The target is small ribosomal subunit protein uS8c: MGKDTIADIITCIRNADMNRKGTVRIVSTNITENIVKILLREGFIENARKHQERNKYFLVLTLRHRRNKKGPYLNTFHLKRVSRPGLRIYSNYQRIPRILGGMGIAILSTSRGIMTDREARLEGIGGEILCYIW

The starting binder is a 72-residue minibinder: QERKEIKKMIKYLERILKNLEKEARKLKEELKENEDDYDKYIAIEKEFYKLADEYIEAVEEYFILLQKLENQ

Folding the sequences together gives this model.
Amino acid sequence: MGKDTIADIITCIRNADMNRKGTVRIVSTNITENIVKILLREGFIENARKHQERNKYFLVLTLRHRRNKKGPYLNTFHLKRVSRPGLRIYSNYQRIPRILGGMGIAILSTSRGIMTDREARLEGIGGEILCYIW
Amino acid sequence: QERKEIKKMIKYLERILKNLEKEARKLKEELKENEDDYDKYIAIEKEFYKLADEYIEAVEEYFILLQKLENQ
């Protein structure tokens, strides 16, 4: 383990944006798979595929493009790490903020798995806030 | 007392967060309305992400203060 998979996702998305790429390739882990599923379900990305190379699984994300793009490629969402080594941020289900009034989401790690702020409120459970997406 | 100041700052941040949410929502709607105007779209997008960054920083401070209050 010993890695920051959320930081890896952020870095990969930034690199794709800088290189005008419409796809992002990241290593598949339990955490990255669940975050990518949320990204896809919530409409932040167009598609995601999983495939195997040798002994490792990878996720290939297809980023959303502007309908009539004429300039440099720009990523359509932002992801920011919240909880990090040295400053863990926890919240009960009642205090989870509605990011940007509901336009964004918070991703939590809970006793029942990785889920969105809306899902955590529905189940009545809190957890560690991993990141915000907007 | 220190707890009173923390509670005062929390209320202040809650008000700021609410105002920033309203502004972000308006900018997001403007983005949808200007998808075909590249120059205008980019300008609005930069404003939106600048405001979103301010919002996220305030949320971070808000939770730090909440944890500080509960550790007493």

The site on the target spans strands, loops and part of a helix. It offers nonpolar side chains (L74, I89, P97, L100, M103), aromatic rings (H78, Y132, W134) and positive charges (K80, R95). The binder has two helices joined by a loop, and it begins without a reliable placement on the target. Every structure and outcome here comes from computation, not from measurement.

## Round 1

Up, down, or flat: binding after the binder edits L27I, E45D, E47D and Y55W?

Prediction: Flat. On helix 2, D45 hydrogen-bonds to target H78, and the broad ring of W55 lies against target P97, I99, L100 and Y132. Neither I27 nor D47 finds a lasting partner. The new contacts look reasonable but bring no net gain, so the starting design stays.

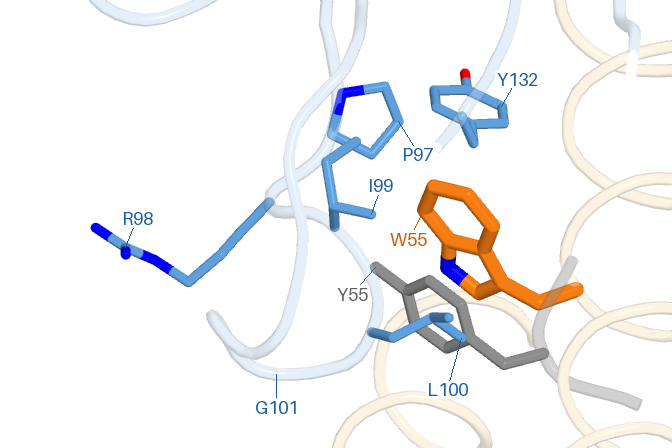
Y55W, with the old side chain in gray, the new one in orange, and target P97, R98, I99, L100, G101 and Y132 in blue. These views use one predicted model apiece and draw its polar contacts as dashes; a bond that most other predictions lack is treated as absent in the text.

## Round 2

Would ordering R25K, E57D and E60L give me a better binder than I have now?

Prediction: No, an equivalent binder. On helix 2, D57 forms a salt bridge with target K80 and L60 rests on target I89, while K25 on helix 1 only grazes target M103. Despite the complementary chemistry on helix 2, none of these edits is kept.

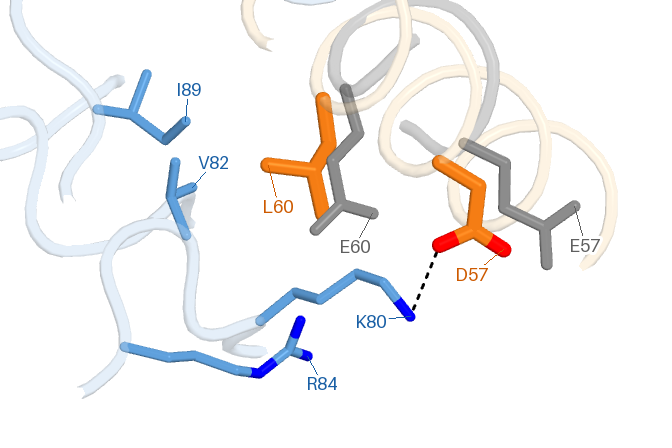
E60L and E57D with target K80, V82, R84 and I89.

## Round 3

Relative to the best design so far, would D36Y, Y55I and E60Y be expected to raise or lower binding?

Prediction: Neither; binding likely stays about the same. Tyrosines replace acids in the loop and helix 2, and position 55 loses its ring. The binder still has no dependable placement from which to read contacts, and the edits are dropped.

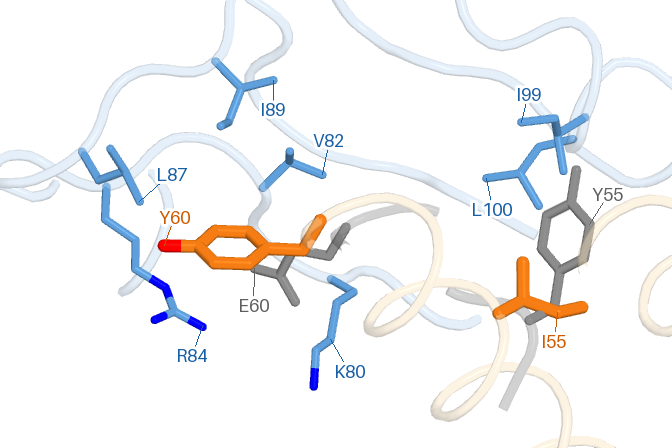
Y55I and E60Y with target K80, V82, R84, L87, I89, I99 and L100.

## Round 4

Up, down, or flat: binding after Y41R, Y49F and E70G?

Prediction: Flat. Helix 2 gains a positive charge at 41, loses a hydroxyl at 49 and takes a flexible glycine near its end. Where the binder sits remains uncertain, so the starting design stands.

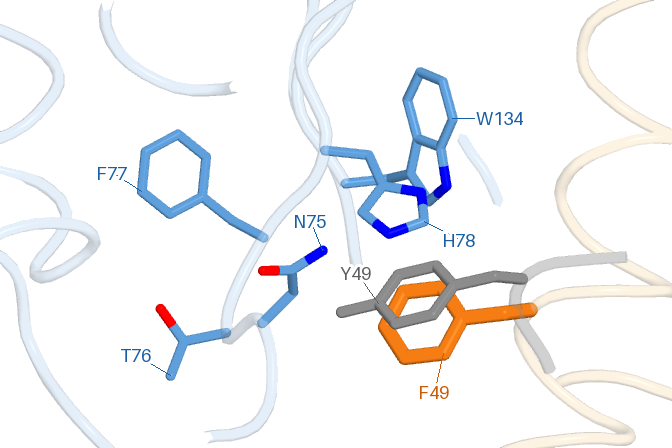
Y49F with target N75, T76, F77, H78 and W134.

## Round 5

Would ordering Y49E, V59H and Q67P give me a better binder?

Prediction: No, a comparable one. All three edits fall in helix 2, where proline would tend to disrupt backbone hydrogen bonds. Neither version docks convincingly, so there may be little interface to lose. The edits are set aside.

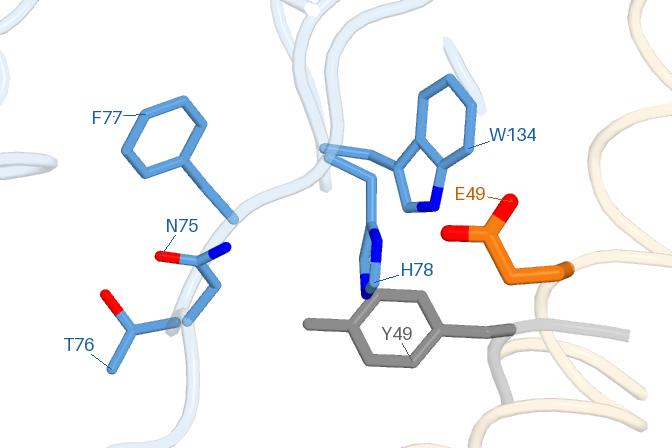
Y49E with target N75, T76, F77, H78 and W134.

## Round 6

Would E45D, Y55W and L66F be expected to raise or lower binding?

Prediction: Raise it, most likely, and all three carry forward. Helix 2 now has defined partners along its length: D45 hydrogen-bonds to target H78, W55 covers target P97, R98, I99, L100 and Y132, and F66 leans on target R95.

E45D and Y55W also appear in round 1, without a gain. The difference may lie in F66, whose ring suits arginine's long, flat-ended side chain, or in the absence of L27I and E47D.

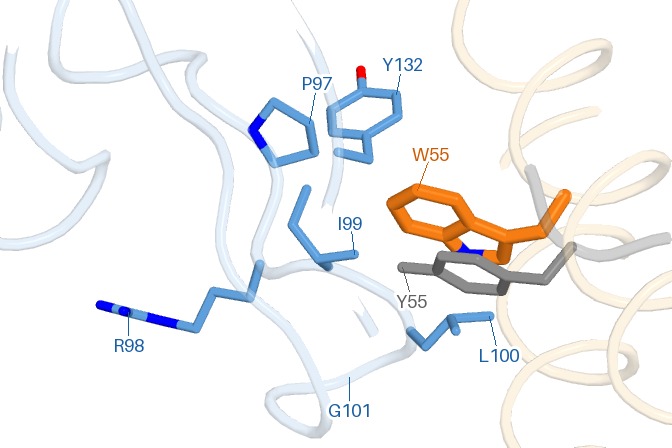
Y55W with target P97, R98, I99, L100, G101 and Y132.

## Round 7

Up, down, or flat: binding after Y62R?

Prediction: Up, by a large margin, and the edit is kept. On helix 2, Y62 has no stable target contact, and R62 merely brushes target P97. Elsewhere, binder Y41 and I42 engage target R66 and L74 respectively, while contacts with target N68, K80 and R95 drop away.

This single edit earns the credit, but its own contact does not explain so large a gain. It may change how the whole helix settles.

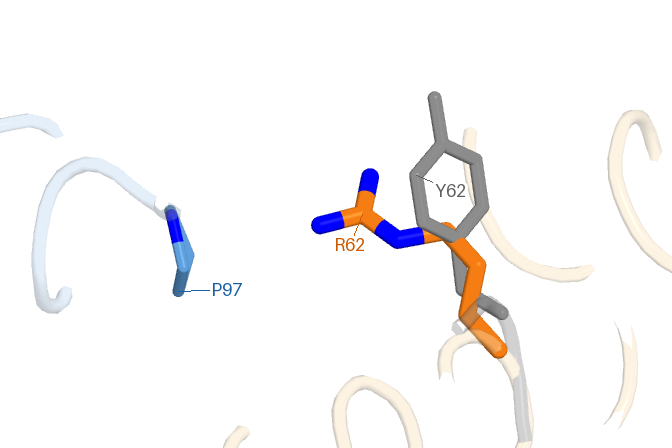
Y62R with target P97.

## Round 8

Would ordering E60H and F63L give me a better binder than I have now?

Prediction: Yes, a better binder, and both helix 2 edits carry forward. E60 has a salt bridge with target R84 and touches L87; H60 instead sits against target I89 and Y132 and hydrogen-bonds to the latter. F63 contacts target I89, S91, P97 and I129, whereas the smaller L63 meets target R95. Binder F48 also gains target M103.

Histidine can pack and hydrogen-bond at once, which plausibly suits a tyrosine partner, but the two edits cannot be judged separately.

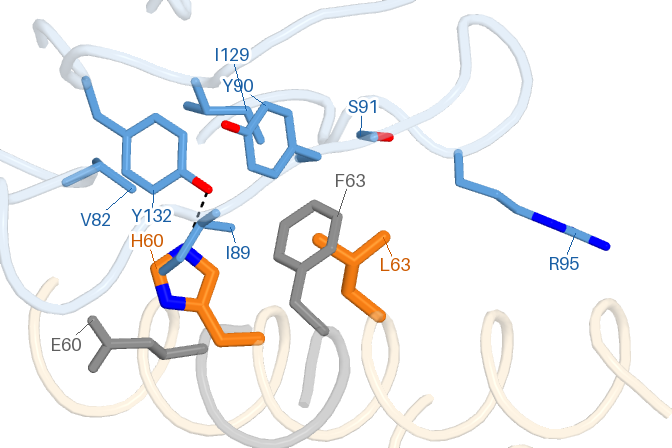
F63L and E60H with target V82, I89, Y90, S91, R95, I129 and Y132.

## Round 9

Relative to the best design so far, would A24L, D36E, Y38V and V59N raise or lower binding?

Prediction: Raise it, most likely, and all four are kept. On helix 1, the longer L24 reaches target L100, where A24 touches M103. On helix 2, V38 retains target L74 but gives up P72, and N59 rests on target P97 as valine does. Loop residue 36 loses its faint contact with target N68.

Meanwhile, binder R62 gains a hydrogen bond to the backbone of target R95, W55 regains target P97, and H60 adds target V82. The benefit may come from a better overall fit.

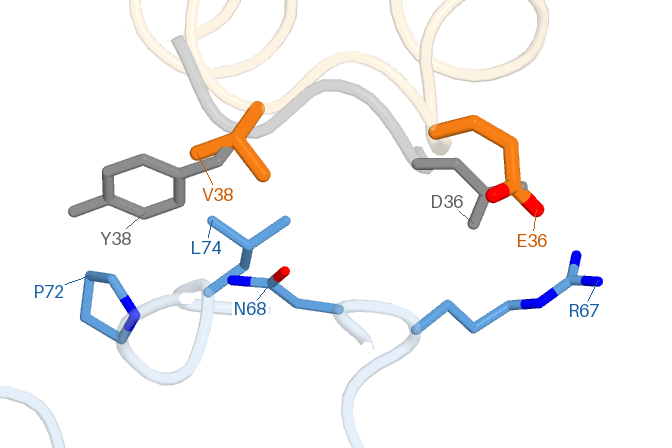
Y38V and D36E with target R67, N68, P72 and L74.

## Round 10

Up, down, or flat: binding after F48L, A52K, D53E and E70D?

Prediction: Down, sharply, so these helix 2 edits are discarded. L48 loses the contacts that F48 makes with target M103 and W134, and E53 loses the salt bridge from D53 to target K80. K52 still touches target L100 and W134, but puts a long, charged chain where alanine fits. D70 preserves the salt bridge to target R95.

Binder D45 also lets go of target H78. Lost packing, lost charge pairing and crowding could each contribute.

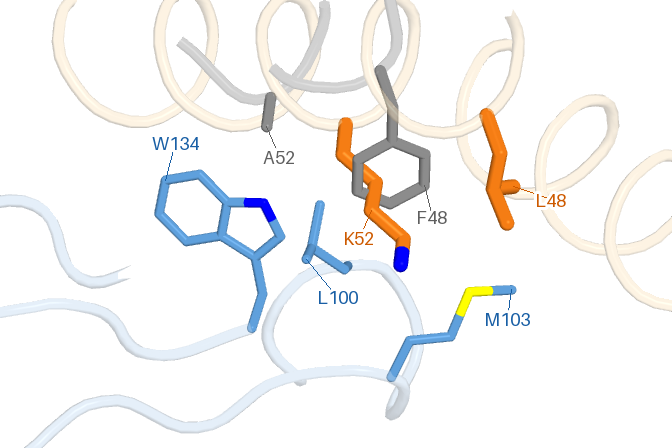
A52K and F48L with target L100, M103 and W134.

## Round 11

Would ordering Y49T, R62Y and F66L give me a better binder?

Prediction: No, a much worse binder. On helix 2, Y49 lies against target H78 and W134, which the short T49 scarcely reaches. Y62 forfeits arginine's hydrogen bond to the backbone of target R95, although L66 still touches that residue as F66 does. The missing ring at 49 and the missing hydrogen bond are both plausible causes. Nothing carries forward.

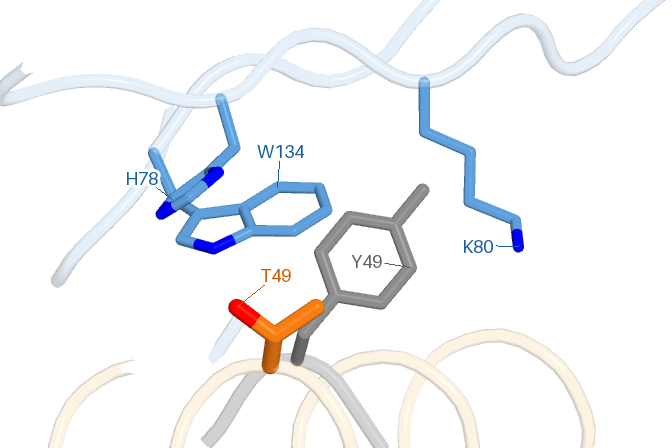
Y49T with target H78, K80 and W134.

## Round 12

Would R25V, K28W, Y41W and R62D be expected to raise or lower binding?

Prediction: Lower it, most likely by a lot. On helix 1, V25 nearly loses target M103, while W28 maintains contact with it. On helix 2, W41 spreads over target R67, N68 and L74, where Y41 only skims L74. D62 swaps the backbone hydrogen bond for a salt bridge with target R95.

However, the binder shifts: E21 and L24 leave target L100, and D45 loses its hydrogen bond to target H78. The new contacts apparently fail to repay those losses, and the edits are dropped.

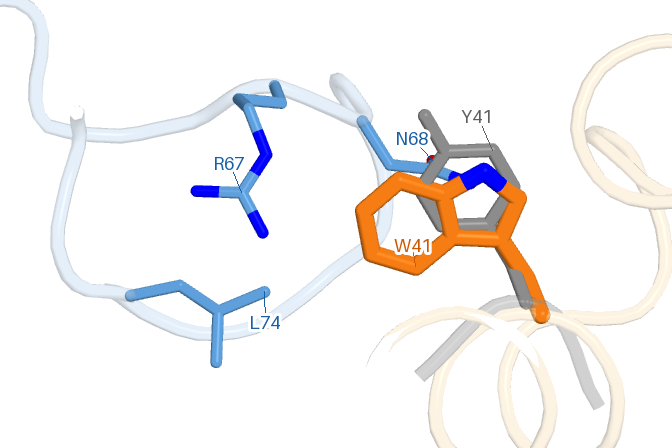
Y41W with target R67, N68 and L74, the old binder overlaid on the new pose.

## Round 13

Up, down, or flat: binding after E21Q, V38I, D53L and R62Y?

Prediction: Down, steeply, and none is kept. Q21 on helix 1 retains target L100 and G101, and I38 on helix 2 retains target L74. L53 touches target K80 but cannot form aspartate's salt bridge, and Y62 again loses the hydrogen bond to target R95. Those two polar links are the likeliest explanation, though neither is tested alone here.

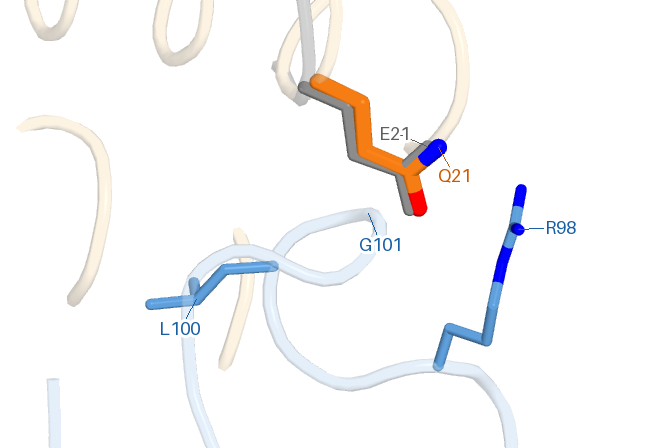
E21Q with target R98, L100 and G101.

## Round 14

Would ordering V38S give me a better binder than I have now?

Prediction: No, a far worse binder. Near the start of helix 2, V38 nestles against target L74, whereas the small, polar serine holds no lasting contact. At the other end, binder L63 loses target R95, and new contacts with target R66, K80 and Y132 do not compensate.

Tyrosine, valine and isoleucine at 38 all reach target L74, which suggests that this position needs nonpolar bulk. V38 stays.

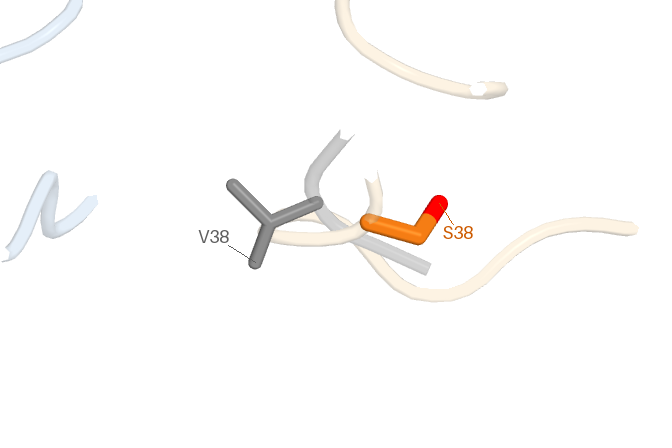
V38S, with the old binder overlaid on the new pose and no target residue near enough to draw.

## Round 15

Relative to the best design so far, would Y49E and L63Q raise or lower binding?

Prediction: Lower it, most likely by a wide margin. On helix 2, E49 hardly reaches target H78 and W134, the partners of Y49. Q63 hydrogen-bonds to target S91 and the R95 backbone but gives up leucine's contact with target I89. Binder R62 loses its own bond to that backbone, and I64 leaves target I89.

The new hydrogen bonds seem a poor trade for the lost packing, and both edits are dropped. Y49E may go unnoticed in round 5 because that design has no settled interface.

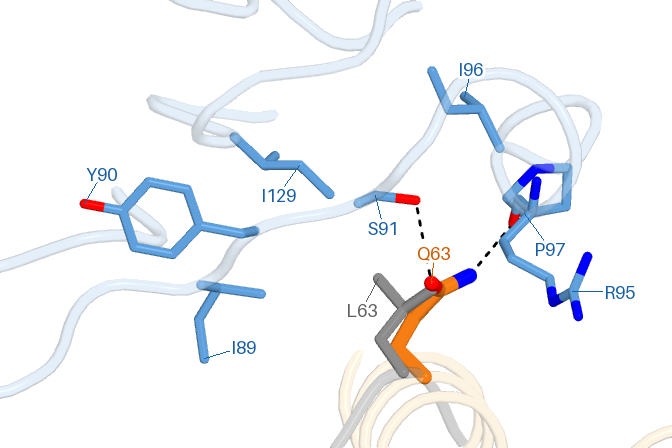
L63Q with target I89, Y90, S91, R95, I96, P97 and I129.

## Round 16

Up, down, or flat: binding after R25E?

Prediction: Down, and by a lot. On helix 1, both arginine and glutamate lie against target M103, so the contacts do not explain the result. Reversing the charge may upset electrostatics within the glutamate-rich binder, but that is only a possibility. R25 stays.

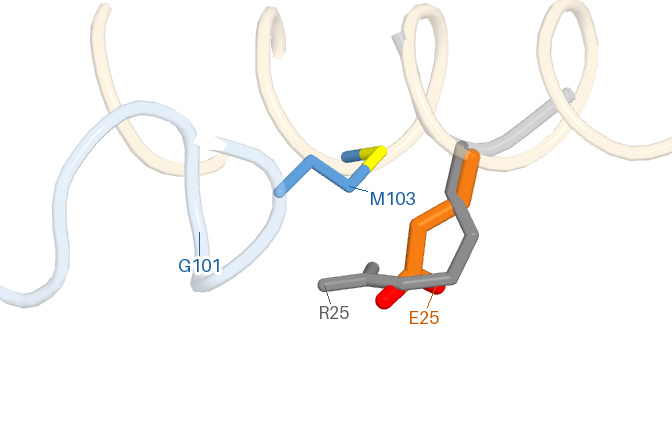
R25E with target G101 and M103.

## Round 17

Would ordering R25K, A52S and F66L give me a better binder?

Prediction: No, a considerably worse one. K25 keeps target M103, and L66 keeps target R95. In the middle of helix 2, S52 adds a hydrogen bond to target W134 but loses alanine's contact with target L100. Binder L24 also leaves L100, while D45 and N59 lose packing against target H78 and P97.

A hydroxyl may be unwelcome in the snug, nonpolar spot at 52, though any of the three edits could contribute. None is kept.

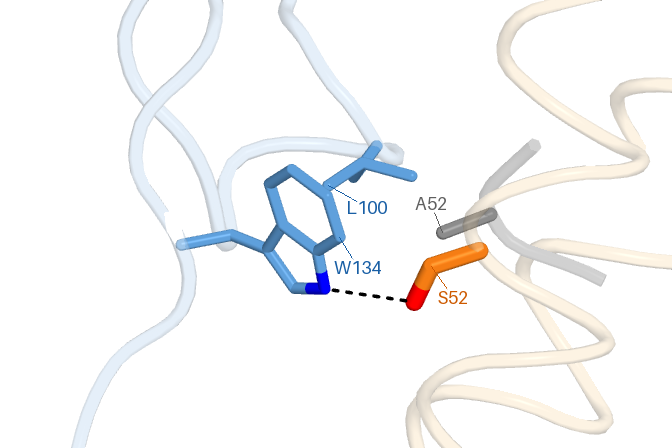
A52S with target L100 and W134.

## What this target wants

The best design overall comes from round 9. It carries A24L, D36E, Y38V, E45D, Y55W, V59N, E60H, Y62R, F63L and L66F, has a confidently modelled interface, and is predicted to bind far better than the start.

Its sequence is: QERKEIKKMIKYLERILKNLEKELRKLKEELKENEEDVDKYIAIDKEFYKLADEWIEANHERLILFQKLENQ

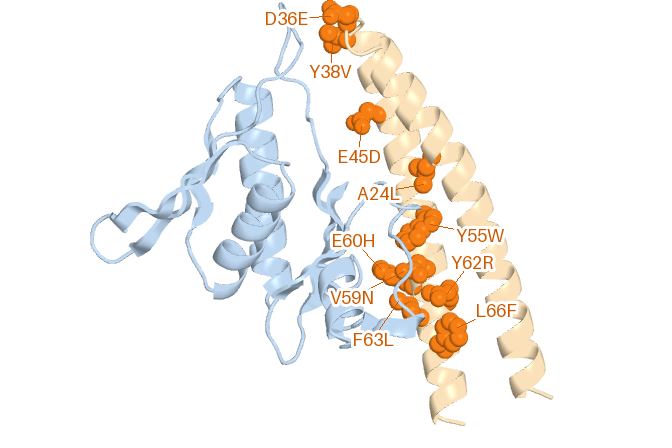
The final complex, with the target in pale blue, the binder in pale orange, and side chains that differ from the start as orange spheres.

The predictions favor an interface carried mainly by helix 2, with an aromatic and nonpolar center. Binder F48, Y49, the small A52 and I56 surround target W134, while W55 covers target P97, I99 and L100. At one end, nonpolar V38 and I42 hold target L74. Toward the other, H60, L63 and I64 meet target I89, and F66 rests on target R95.

Around this packing, the favored polar pairs are binder D45 with target H78, D53 with target K80, H60 with target Y132, and R62 and E70 with the backbone and side chain of target R95, respectively. Helix 1 adds long side chains, with E21 and L24 on target L100 and R25 and K28 on target M103.

Single edits give the clearest guidance: the predictions prefer arginine to tyrosine at 62, valine to serine at 38, and arginine to glutamate at 25. Grouped edits suggest, less firmly, avoiding loss of the rings at 48, 49 and 66, larger or polar residues at 52, and replacement of aspartate at 53. They also disfavor adding contacts at the expense of established packing on target L100, H78 and W134.